# Interface changes in a minibinder against a bacterial heme-binding protein

The target was a bacterial heme-binding protein. Its modelled binding site comprised β-strands and adjoining loops, flanked by the N-terminal helix and a second helix.

Target sequence: MRTILLDDALHATMEAERLARADSGLPVCLCVTDGSGDLLAFVRMDGAPERLVPIVIAKAYTAVRMRATTEAFRKRLLDGGLTLNDFCDPLLTSLPGGVPLLAEDGRCVAAVAVSGRALADDAALAETYARLLRERLDPARGAD

Starting sequence of the 88-residue helical minibinder: SEEEIAARIRRELAVLFEKIKRLFSEYIEKYKGDPLIFRAAEVLKRNFEENEPPSKYPKWNLRNLMLFLHAFQDLVRDLKRALARLDQ

Structure prediction before any mutation:
């Protein structure tokens, strides 16, 4: 999986926005970060409230930091009786809808996130978003 | 005071907003690759212009102002990197 460029983030974000626009669901915020959690691109769809922007960024950041979906991170917290404060990072969120792109060696290359719908719907759209980006970064794996 | 900090951040956001628009325009002007990426840059630039203009910042609380400040700084840095890559 190659290093993410702005071009990759722009392309994947536009495709994810088109899919979110084409279904009958609520408008969302979408974002992509690099492997350090730094923001590369974001979109707030018309009608999505601005309060979603910090949330969507936090979801992508958390996916990078935890090297796990925010859904999996939420499960880890609940199963372990842990809270976000136990991780000493006020920028973390346990809200589902963040998905990391991990190389085979476990290195985080990027993360994507979605906010604006029910948590399961945010998570599902974020998995689609991650697949679209992964197909650009690793075309051999995208054959499936 | 909190209000003085917020007012300062709003002014910084307004400067960054204009810079981001300019950097997006430069990227679009110089980009010669895939037409889909060119179109995506146009769409995201327009979305940013319509949704994050300075007229909205007075309604944002201090926490959101700080988070948007970091986001705008990231966008500036990443657009500058992309432009530098196109110049190679």
């Amino acid at each position: 999986m190659r290093t993410i460029l702005l071009d990759d983030a722009l392309h994947a974000t536009m495709e994810a926005e088109r899919l979110a626009r084409a279904d009958s669901g609520l408008p969302v915020c979408l974002c992509v970060t690099d492997g350090s959690g730094d923001l590369l691109a974001f979109v707030r769809m018309d009608g999505a409230p601005e309060r979603l922007v910090p949330i969507v960024i936090a979801k992508a950041y958390t996916a990078v930091r935890m090297r796990a979906t925010t859904e999996a991170f939420r499960k880890r917290l609940l199963d372990g009786g842990l809270t976000l404060n136990d991780f000493c990072d006020p920028l973390l969120t346990s809200l589902p809808g963040g998905v990391p792109l991990l190389a085979e060696d476990g290195r985080c290359v990027a993360a994507v996130a979605v906010s604006g719908r029910a948590l399961a719907d945010d998570a599902a759209l974020a998995e689609t978003y991650a697949r679209l980006l992964r197909e650009r970064l690793d075309p051999a794996r995208g054959a499936d | 005071s909190e209000e003085e900090i917020a007012a300062r951040i709003r002014r910084e956001l307004a400067v960054l907003f204009e810079k981001i628009k300019r950097l997006f325009s430069e990227y679009i002007e110089k980009y010669k690759g895939d037409p889909l990426i060119f179109r995506a840059a146009e769409v995201l630039k327009r979305n940013f212009e319509e949704n994050e203009p300075p007229s909205k910042y007075p309604k944002w609380n201090l926490r959101n102002l700080m988070l948007f400040l970091h986001a705008f700084q990231d966008l500036v840095r990443d657009l500058k990197r992309a432009l530098a890559r196109l110049d190679q």

All structures and binding outcomes were predicted from computer models of the interface, and none was measured.

In the starting model, binder helix 2 ran from the target's N-terminal helix to the strand bearing Arg44. Binder helix 4 lay against target Asp38, Leu39, Leu40 and Phe42 and reached Val53 and Pro54. Each variant was made from the best design so far and compared with it.

## Helix 2 and the target strand

The change p.Leu36Glu was likely an improvement in predicted binding and was carried forward. Binder Leu36 had rested against target His11, whereas the glutamate lost that contact and sat near the like-charged target Glu15. Elsewhere, binder Phe48 met target Phe42. The local contacts did not explain the gain.

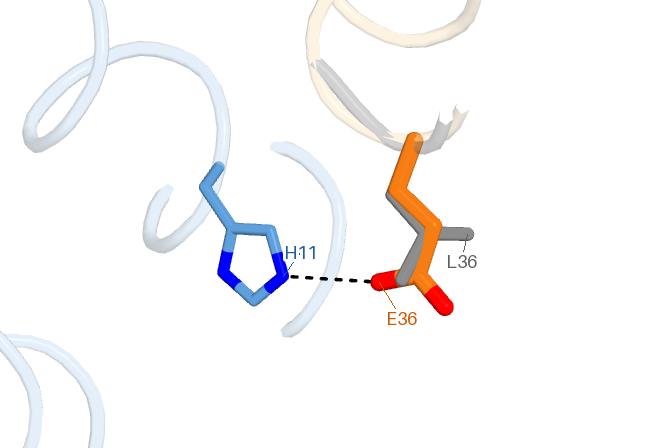
Binder p.Leu36Glu beside target His11, with the old side chain in gray, the new one in orange and target residues in blue. Only one of the repeated predictions is pictured each time, with dashes for its possible hydrogen bonds; a bond that most other predictions lack is treated as absent in the text.

With p.Asn51Glu, predicted binding became far worse. Binder Asn51 had packed against target Arg44 and hydrogen-bonded to its backbone, but the variant could not be placed reliably on the target. Glutamate lacks the amide donor of asparagine, which may have mattered more than any attraction to the arginine.

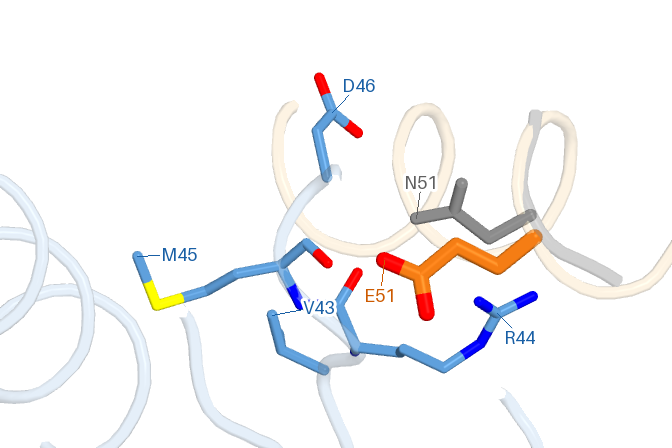
Binder p.Asn51Glu, superimposed on the earlier design's pose, with target Val43, Arg44, Met45 and Asp46.

The pair p.Leu44Val + p.Asp78Ser appeared to improve modelled binding, and both were retained. Binder Val44 kept the leucine's contact with target Leu10 but gave up Thr13 and Val43. Binder Ser78 still touched target Leu40, removed a negative charge near Asp34 and added a hydrogen bond to the Leu39 backbone. Relief of repulsion was a plausible contributor, although neither change was tested alone.

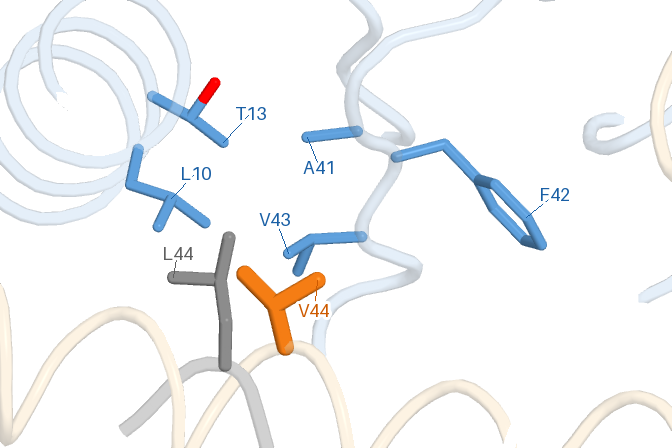
Binder p.Leu44Val with target Leu10, Thr13, Ala41, Phe42 and Val43.

## Helix 4 and the target's Asp38 loop

According to the prediction, the p.Asp74Asn variant bound worse than the best design so far. Binder Asn74 still touched target Asp38, now without charge repulsion, but lost the aspartate's packing against target Leu39 and the hydrogen bond to its backbone. Those losses may have outweighed the benefit of neutralizing the charge.

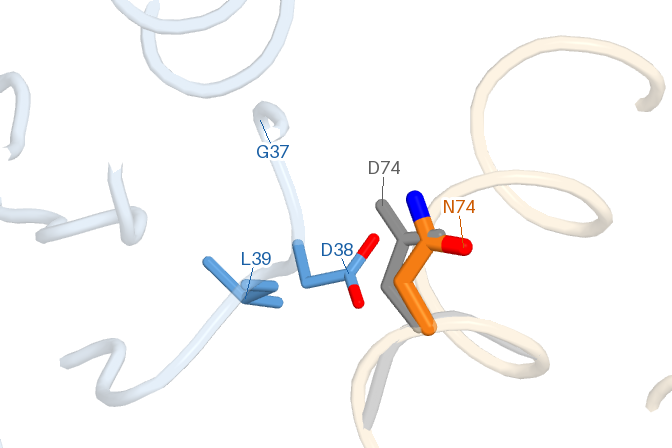
Binder p.Asp74Asn with target Gly37, Asp38 and Leu39.

The change p.Arg77Val was predicted to be a large setback. Binder Arg77 had formed a salt bridge with target Asp38, which the short, uncharged valine only grazed. The hydrogen bond from binder Asp74 to the target Leu39 backbone also disappeared, suggesting that the arginine helped hold helix 4 against this loop.

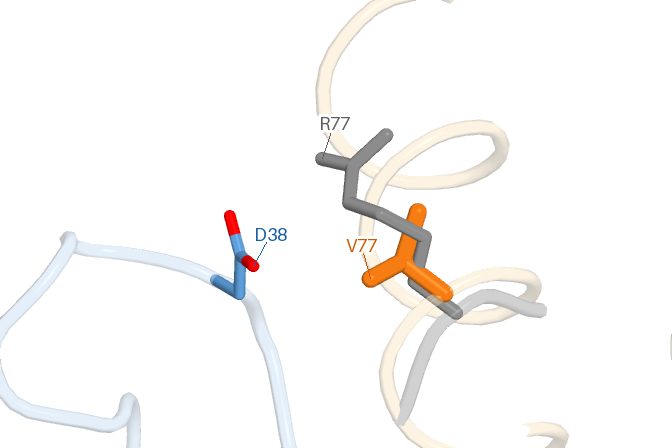
Binder p.Arg77Val with target Asp38.

For p.Leu75Ile, computed binding stayed about where it was, and leucine was kept. Binder Ile75 preserved packing against target Leu39 and Phe42 while losing Leu40. This hydrophobic patch apparently accepted either aliphatic shape.

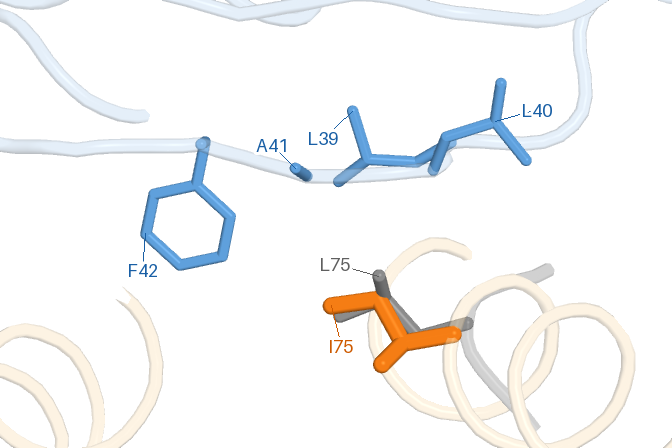
Binder p.Leu75Ile with target Leu39, Leu40, Ala41 and Phe42.

## The flanking helices and the surface around target Phe42

The pair p.Tyr27His + p.Leu67Val appeared to impair predicted binding severely. Binder Tyr27 had touched target Leu6 and hydrogen-bonded to Asp7, while binder Leu67 had nestled among target Pro54, Ile57 and Leu91. The shorter replacements may have failed to reach these partners, but the model gave no dependable arrangement of the complex, and their effects could not be separated.

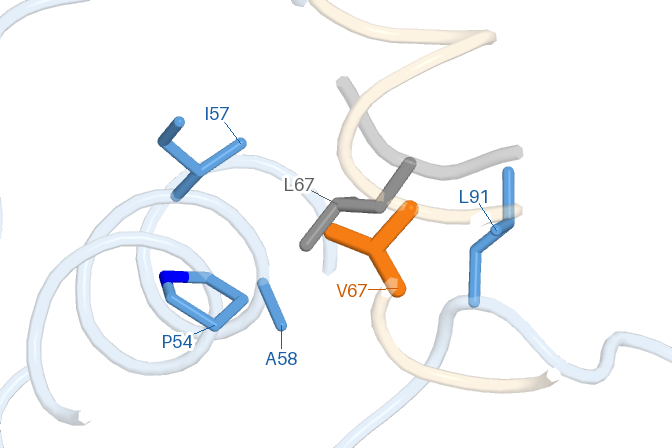
Binder p.Leu67Val with target Pro54, Ile57, Ala58 and Leu91.

The p.Ala40Gln variant was predicted to bind less well than the best design so far. Binder Ala40 had fitted against target Leu10 and Met14, whereas glutamine contacted only Met14. A long polar side chain probably suited this close hydrophobic contact less well than a methyl group.

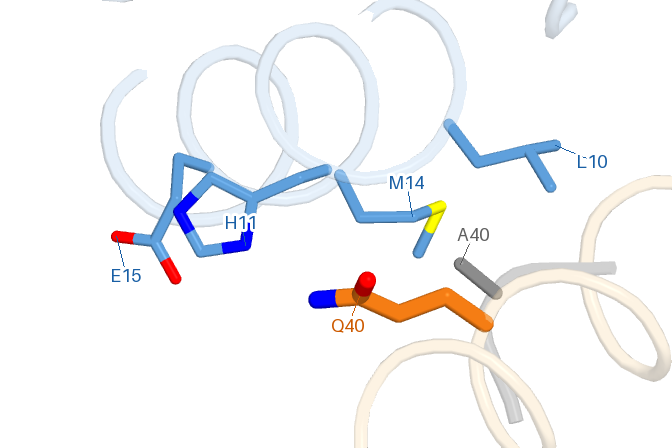
Binder p.Ala40Gln with target Leu10, His11, Met14 and Glu15.

The combination p.Phe48Leu + p.Leu75Phe was likely a major setback for modelled binding. Both original binder residues had packed against target Phe42. Afterwards, Leu48 scarcely reached it, and Phe75 retained only target Leu39 and Leu40. Moving the aromatic ring between these positions seemingly left Phe42 poorly covered, and new contacts elsewhere did not compensate.

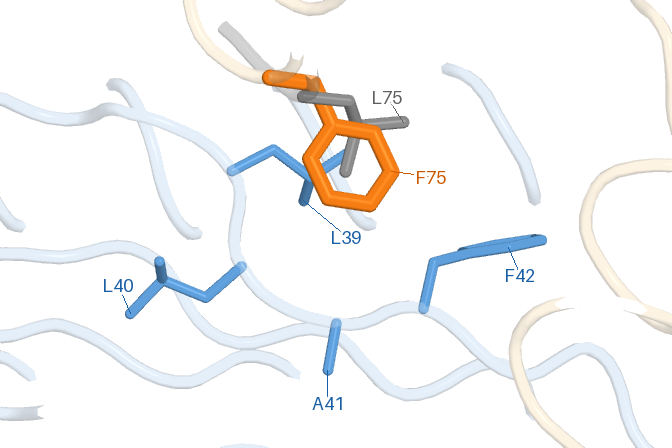
Binder p.Leu75Phe with target Leu39, Leu40, Ala41 and Phe42.

When it came to p.Asn47Leu, predicted binding was essentially unchanged, and the change was not adopted. Binder Asn47 had touched target Val43 and Arg44 and hydrogen-bonded to the Arg44 backbone. Leucine kept Val43 and reached target Glu17 instead, while binder Arg46 gained a salt bridge with target Asp46. The gains and losses may have cancelled.

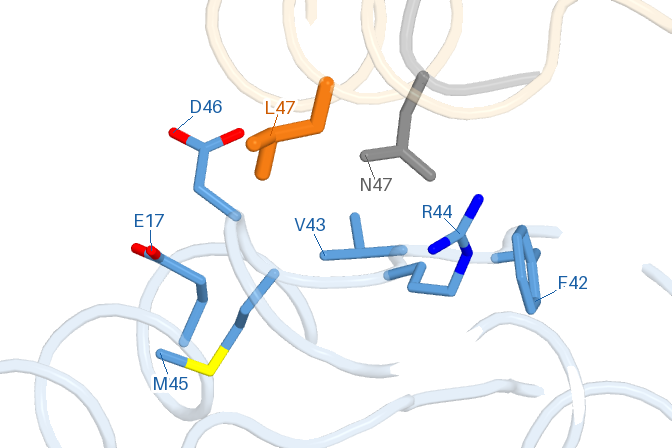
Binder p.Asn47Leu with target Glu17, Phe42, Val43, Arg44, Met45 and Asp46.

The change p.Phe48Ala appeared to weaken computed binding greatly. Binder Phe48 had lain against target Phe42, but alanine made no lasting contact with the target, and binder Asn51 also lost its hold on target Arg44. This single change suggested that the ring supported the surrounding interface as well as its own contact.

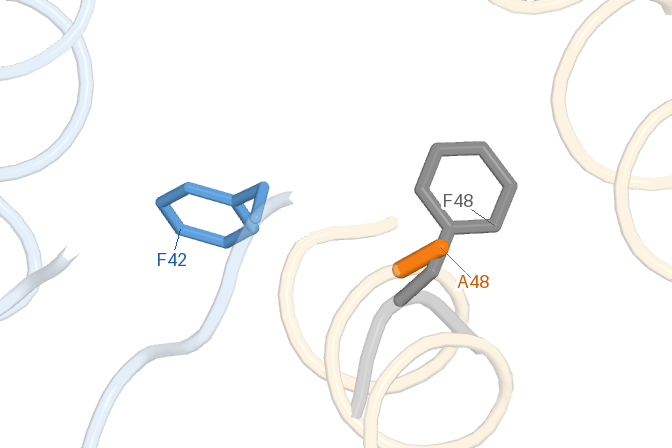
Binder p.Phe48Ala with target Phe42.

According to the prediction, the p.Phe48Arg variant bound far worse than the best design so far. Binder Arg48 merely brushed target Leu39 and Phe42. Length alone seemed insufficient, since a flexible, charged side chain did not reproduce the packing of phenylalanine on this nonpolar surface.

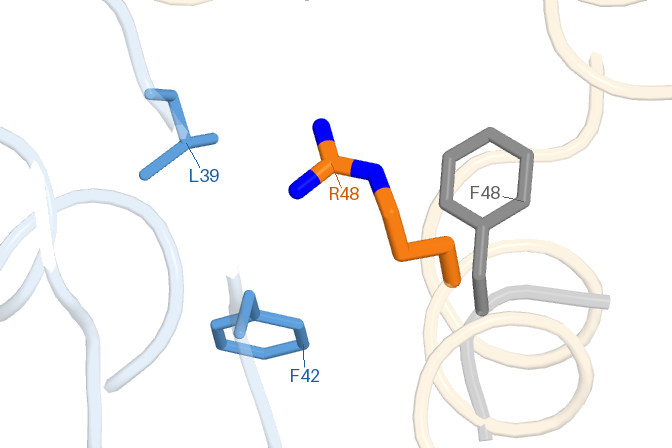
Binder p.Phe48Arg with target Leu39 and Phe42.

The change p.Ala40Val was likely a large setback in predicted binding. Binder Val40 touched target Leu10 and Met14 just as alanine had, so the contacts did not account for the result. Taken with the glutamine variant, it suggested that there was little room for a larger side chain between the helices.

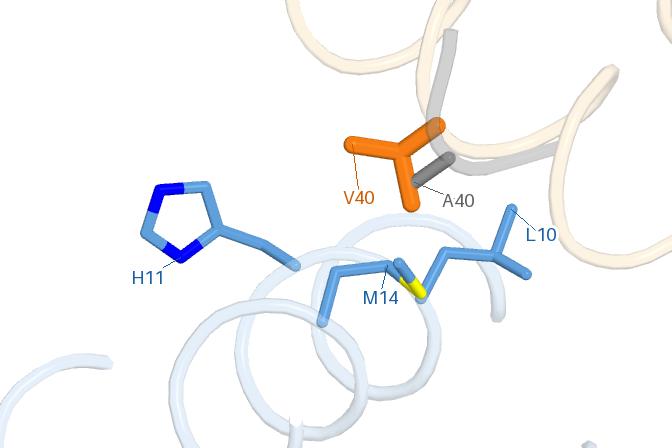
Binder p.Ala40Val with target Leu10, His11 and Met14.

With p.Tyr27Asp + p.Phe68Val, modelled binding fell sharply. Binder Asp27 lost the tyrosine's contacts with target Leu6 and Asp7, and its charge was probably unsuited to the latter. Binder Val68 kept the phenylalanine's partners, target Val53 and Pro54, and added Ile57. The contacts pointed toward position 27, but a cost from shrinking position 68 could not be excluded.

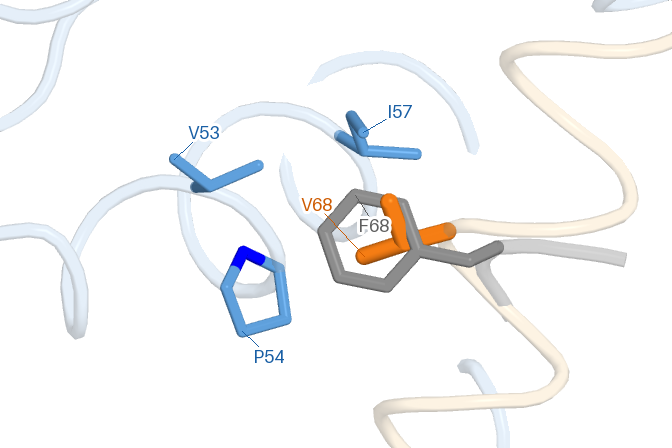
Binder p.Phe68Val with target Val53, Pro54 and Ile57.

The change p.Asn64Val appeared to improve predicted binding and was carried forward. Binder residue 64 packed against target Pro54 both before and after, so no new contact explained the gain. Nonpolar valine may simply have matched the proline ring better than an amide, which is costly to remove from water.

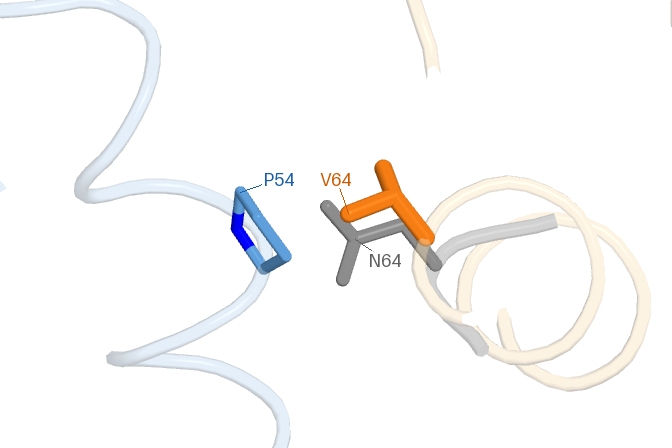
Binder p.Asn64Val with target Pro54.

The p.Tyr27Met variant was computed to bind worse than the best design so far. Binder Met27 preserved packing against target Leu6 but, lacking a hydroxyl, lost the hydrogen bond to Asp7. Binder Tyr31 bonded to that aspartate instead, apparently without making up the difference, and binder Phe48 and Glu52 lost contact with target Phe42.

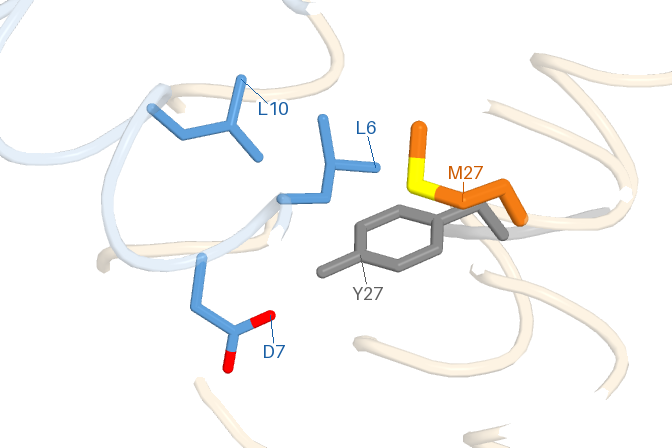
Binder p.Tyr27Met with target Leu6, Asp7 and Leu10.

## The interface rim and the central strand

The pair p.Ile37Trp + p.Arg63Trp was a predicted setback. Binder Trp37 added target Leu10 to the isoleucine's contacts with Asp7 and His11. Binder Arg63 had only skimmed target Pro90 and Leu92, whereas Trp63 lay against Pro54 and Ala58 and hydrogen-bonded to the Pro90 backbone. However, binder Tyr27 lost its bond to target Asp7, so the added bulk may have disturbed existing interactions.

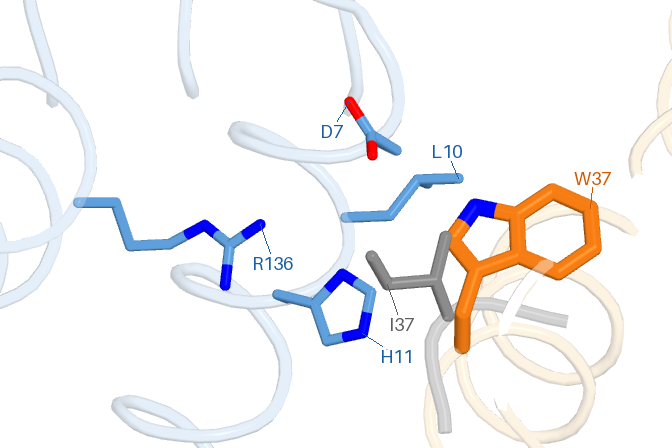
Binder p.Ile37Trp with target Asp7, Leu10, His11 and Arg136.

With p.Glu52Phe + p.Asp74Thr, predicted binding became better, and both changes were kept. Binder Glu52 had touched only target Phe42, while phenylalanine also reached Val53 and Ile57, spanning the hydrophobic surface between strand and helix. Binder Thr74 removed the like charge beside target Asp38 yet preserved the hydrogen bond to the Leu39 backbone, which asparagine had lost. Either change, or both, could have produced the gain.

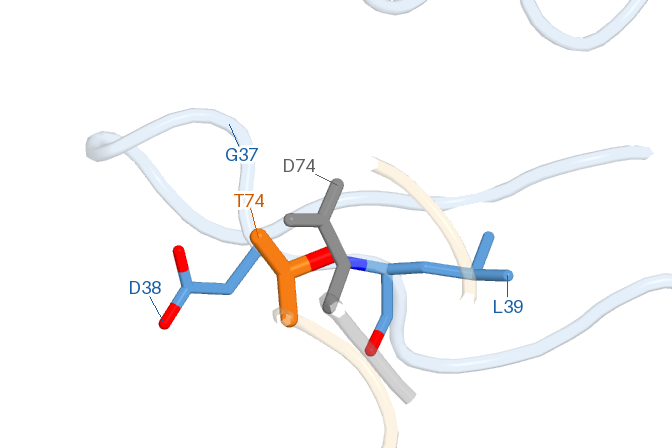
Binder p.Asp74Thr with target Gly37, Asp38 and Leu39.

The pair p.Asn51His + p.Thr74Ser appeared to impair modelled binding. Binder His51 still lay against target Phe42 and Arg44 but lacked the asparagine's hydrogen bond to Arg44. Binder Ser74 kept the threonine's contacts with target Asp38 and the Leu39 backbone. The missing bond offered a possible explanation, although neither change was isolated.

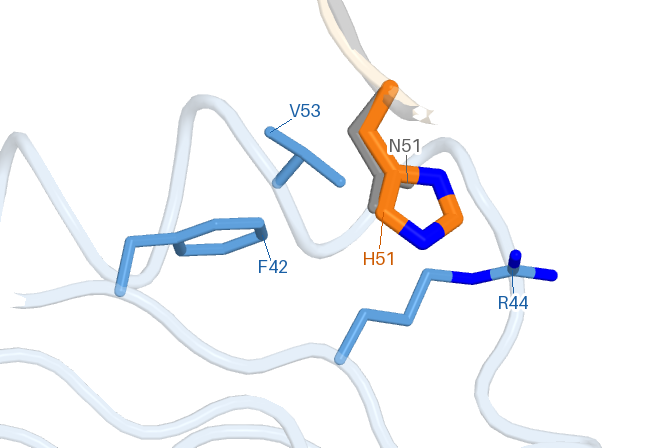
Binder p.Asn51His with target Phe42, Arg44 and Val53.

## The interface as a whole

The best design overall carried p.Leu36Glu + p.Leu44Val + p.Glu52Phe + p.Asn64Val + p.Asp74Thr + p.Asp78Ser. It was predicted to bind far better than the starting design, and its interface was modelled with confidence.

Final sequence: SEEEIAARIRRELAVLFEKIKRLFSEYIEKYKGDPEIFRAAEVVKRNFEENFPPSKYPKWNLRVLMLFLHAFQTLVRSLKRALARLDQ

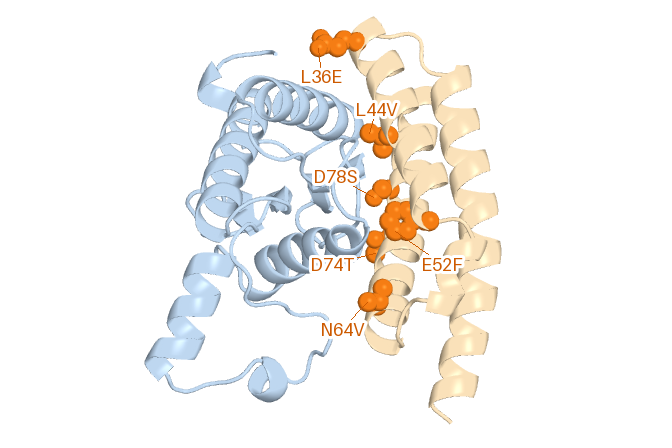
The whole final complex, with the target in pale blue, the binder in pale orange and side chains that differ from the start as orange spheres.

The predictions favored hydrophobic coverage of target Phe42, Val53, Pro54 and Ile57, supplied by binder Phe52, Val64, Leu67 and Phe68, although only Val64 was tested alone. They also favored phenylalanine at binder position 48: every variant replacing it fared far worse, even though its contact with target Phe42 was absent from the final model. Leucine or isoleucine served at binder position 75, beside target Leu39. Against the target's N-terminal helix, the preferred binder residues were a small alanine at position 40 and, at position 27, a tyrosine able both to pack and to hydrogen-bond.

Around this core, the models favored binder Arg77 opposite target Asp38 and binder Asn51 bonded to target Arg44. Small, neutral hydroxyl residues at binder positions 74 and 78, each introduced alongside another change, engaged the target Leu39 backbone without adding negative charge to an acidic region. The predictions argued against enlarging binder Ala40, removing the Phe48 ring or the Arg77 salt bridge, placing tryptophans at positions 37 and 63 together, and neutralizing position 74 at the expense of its hydrogen bond to the target backbone.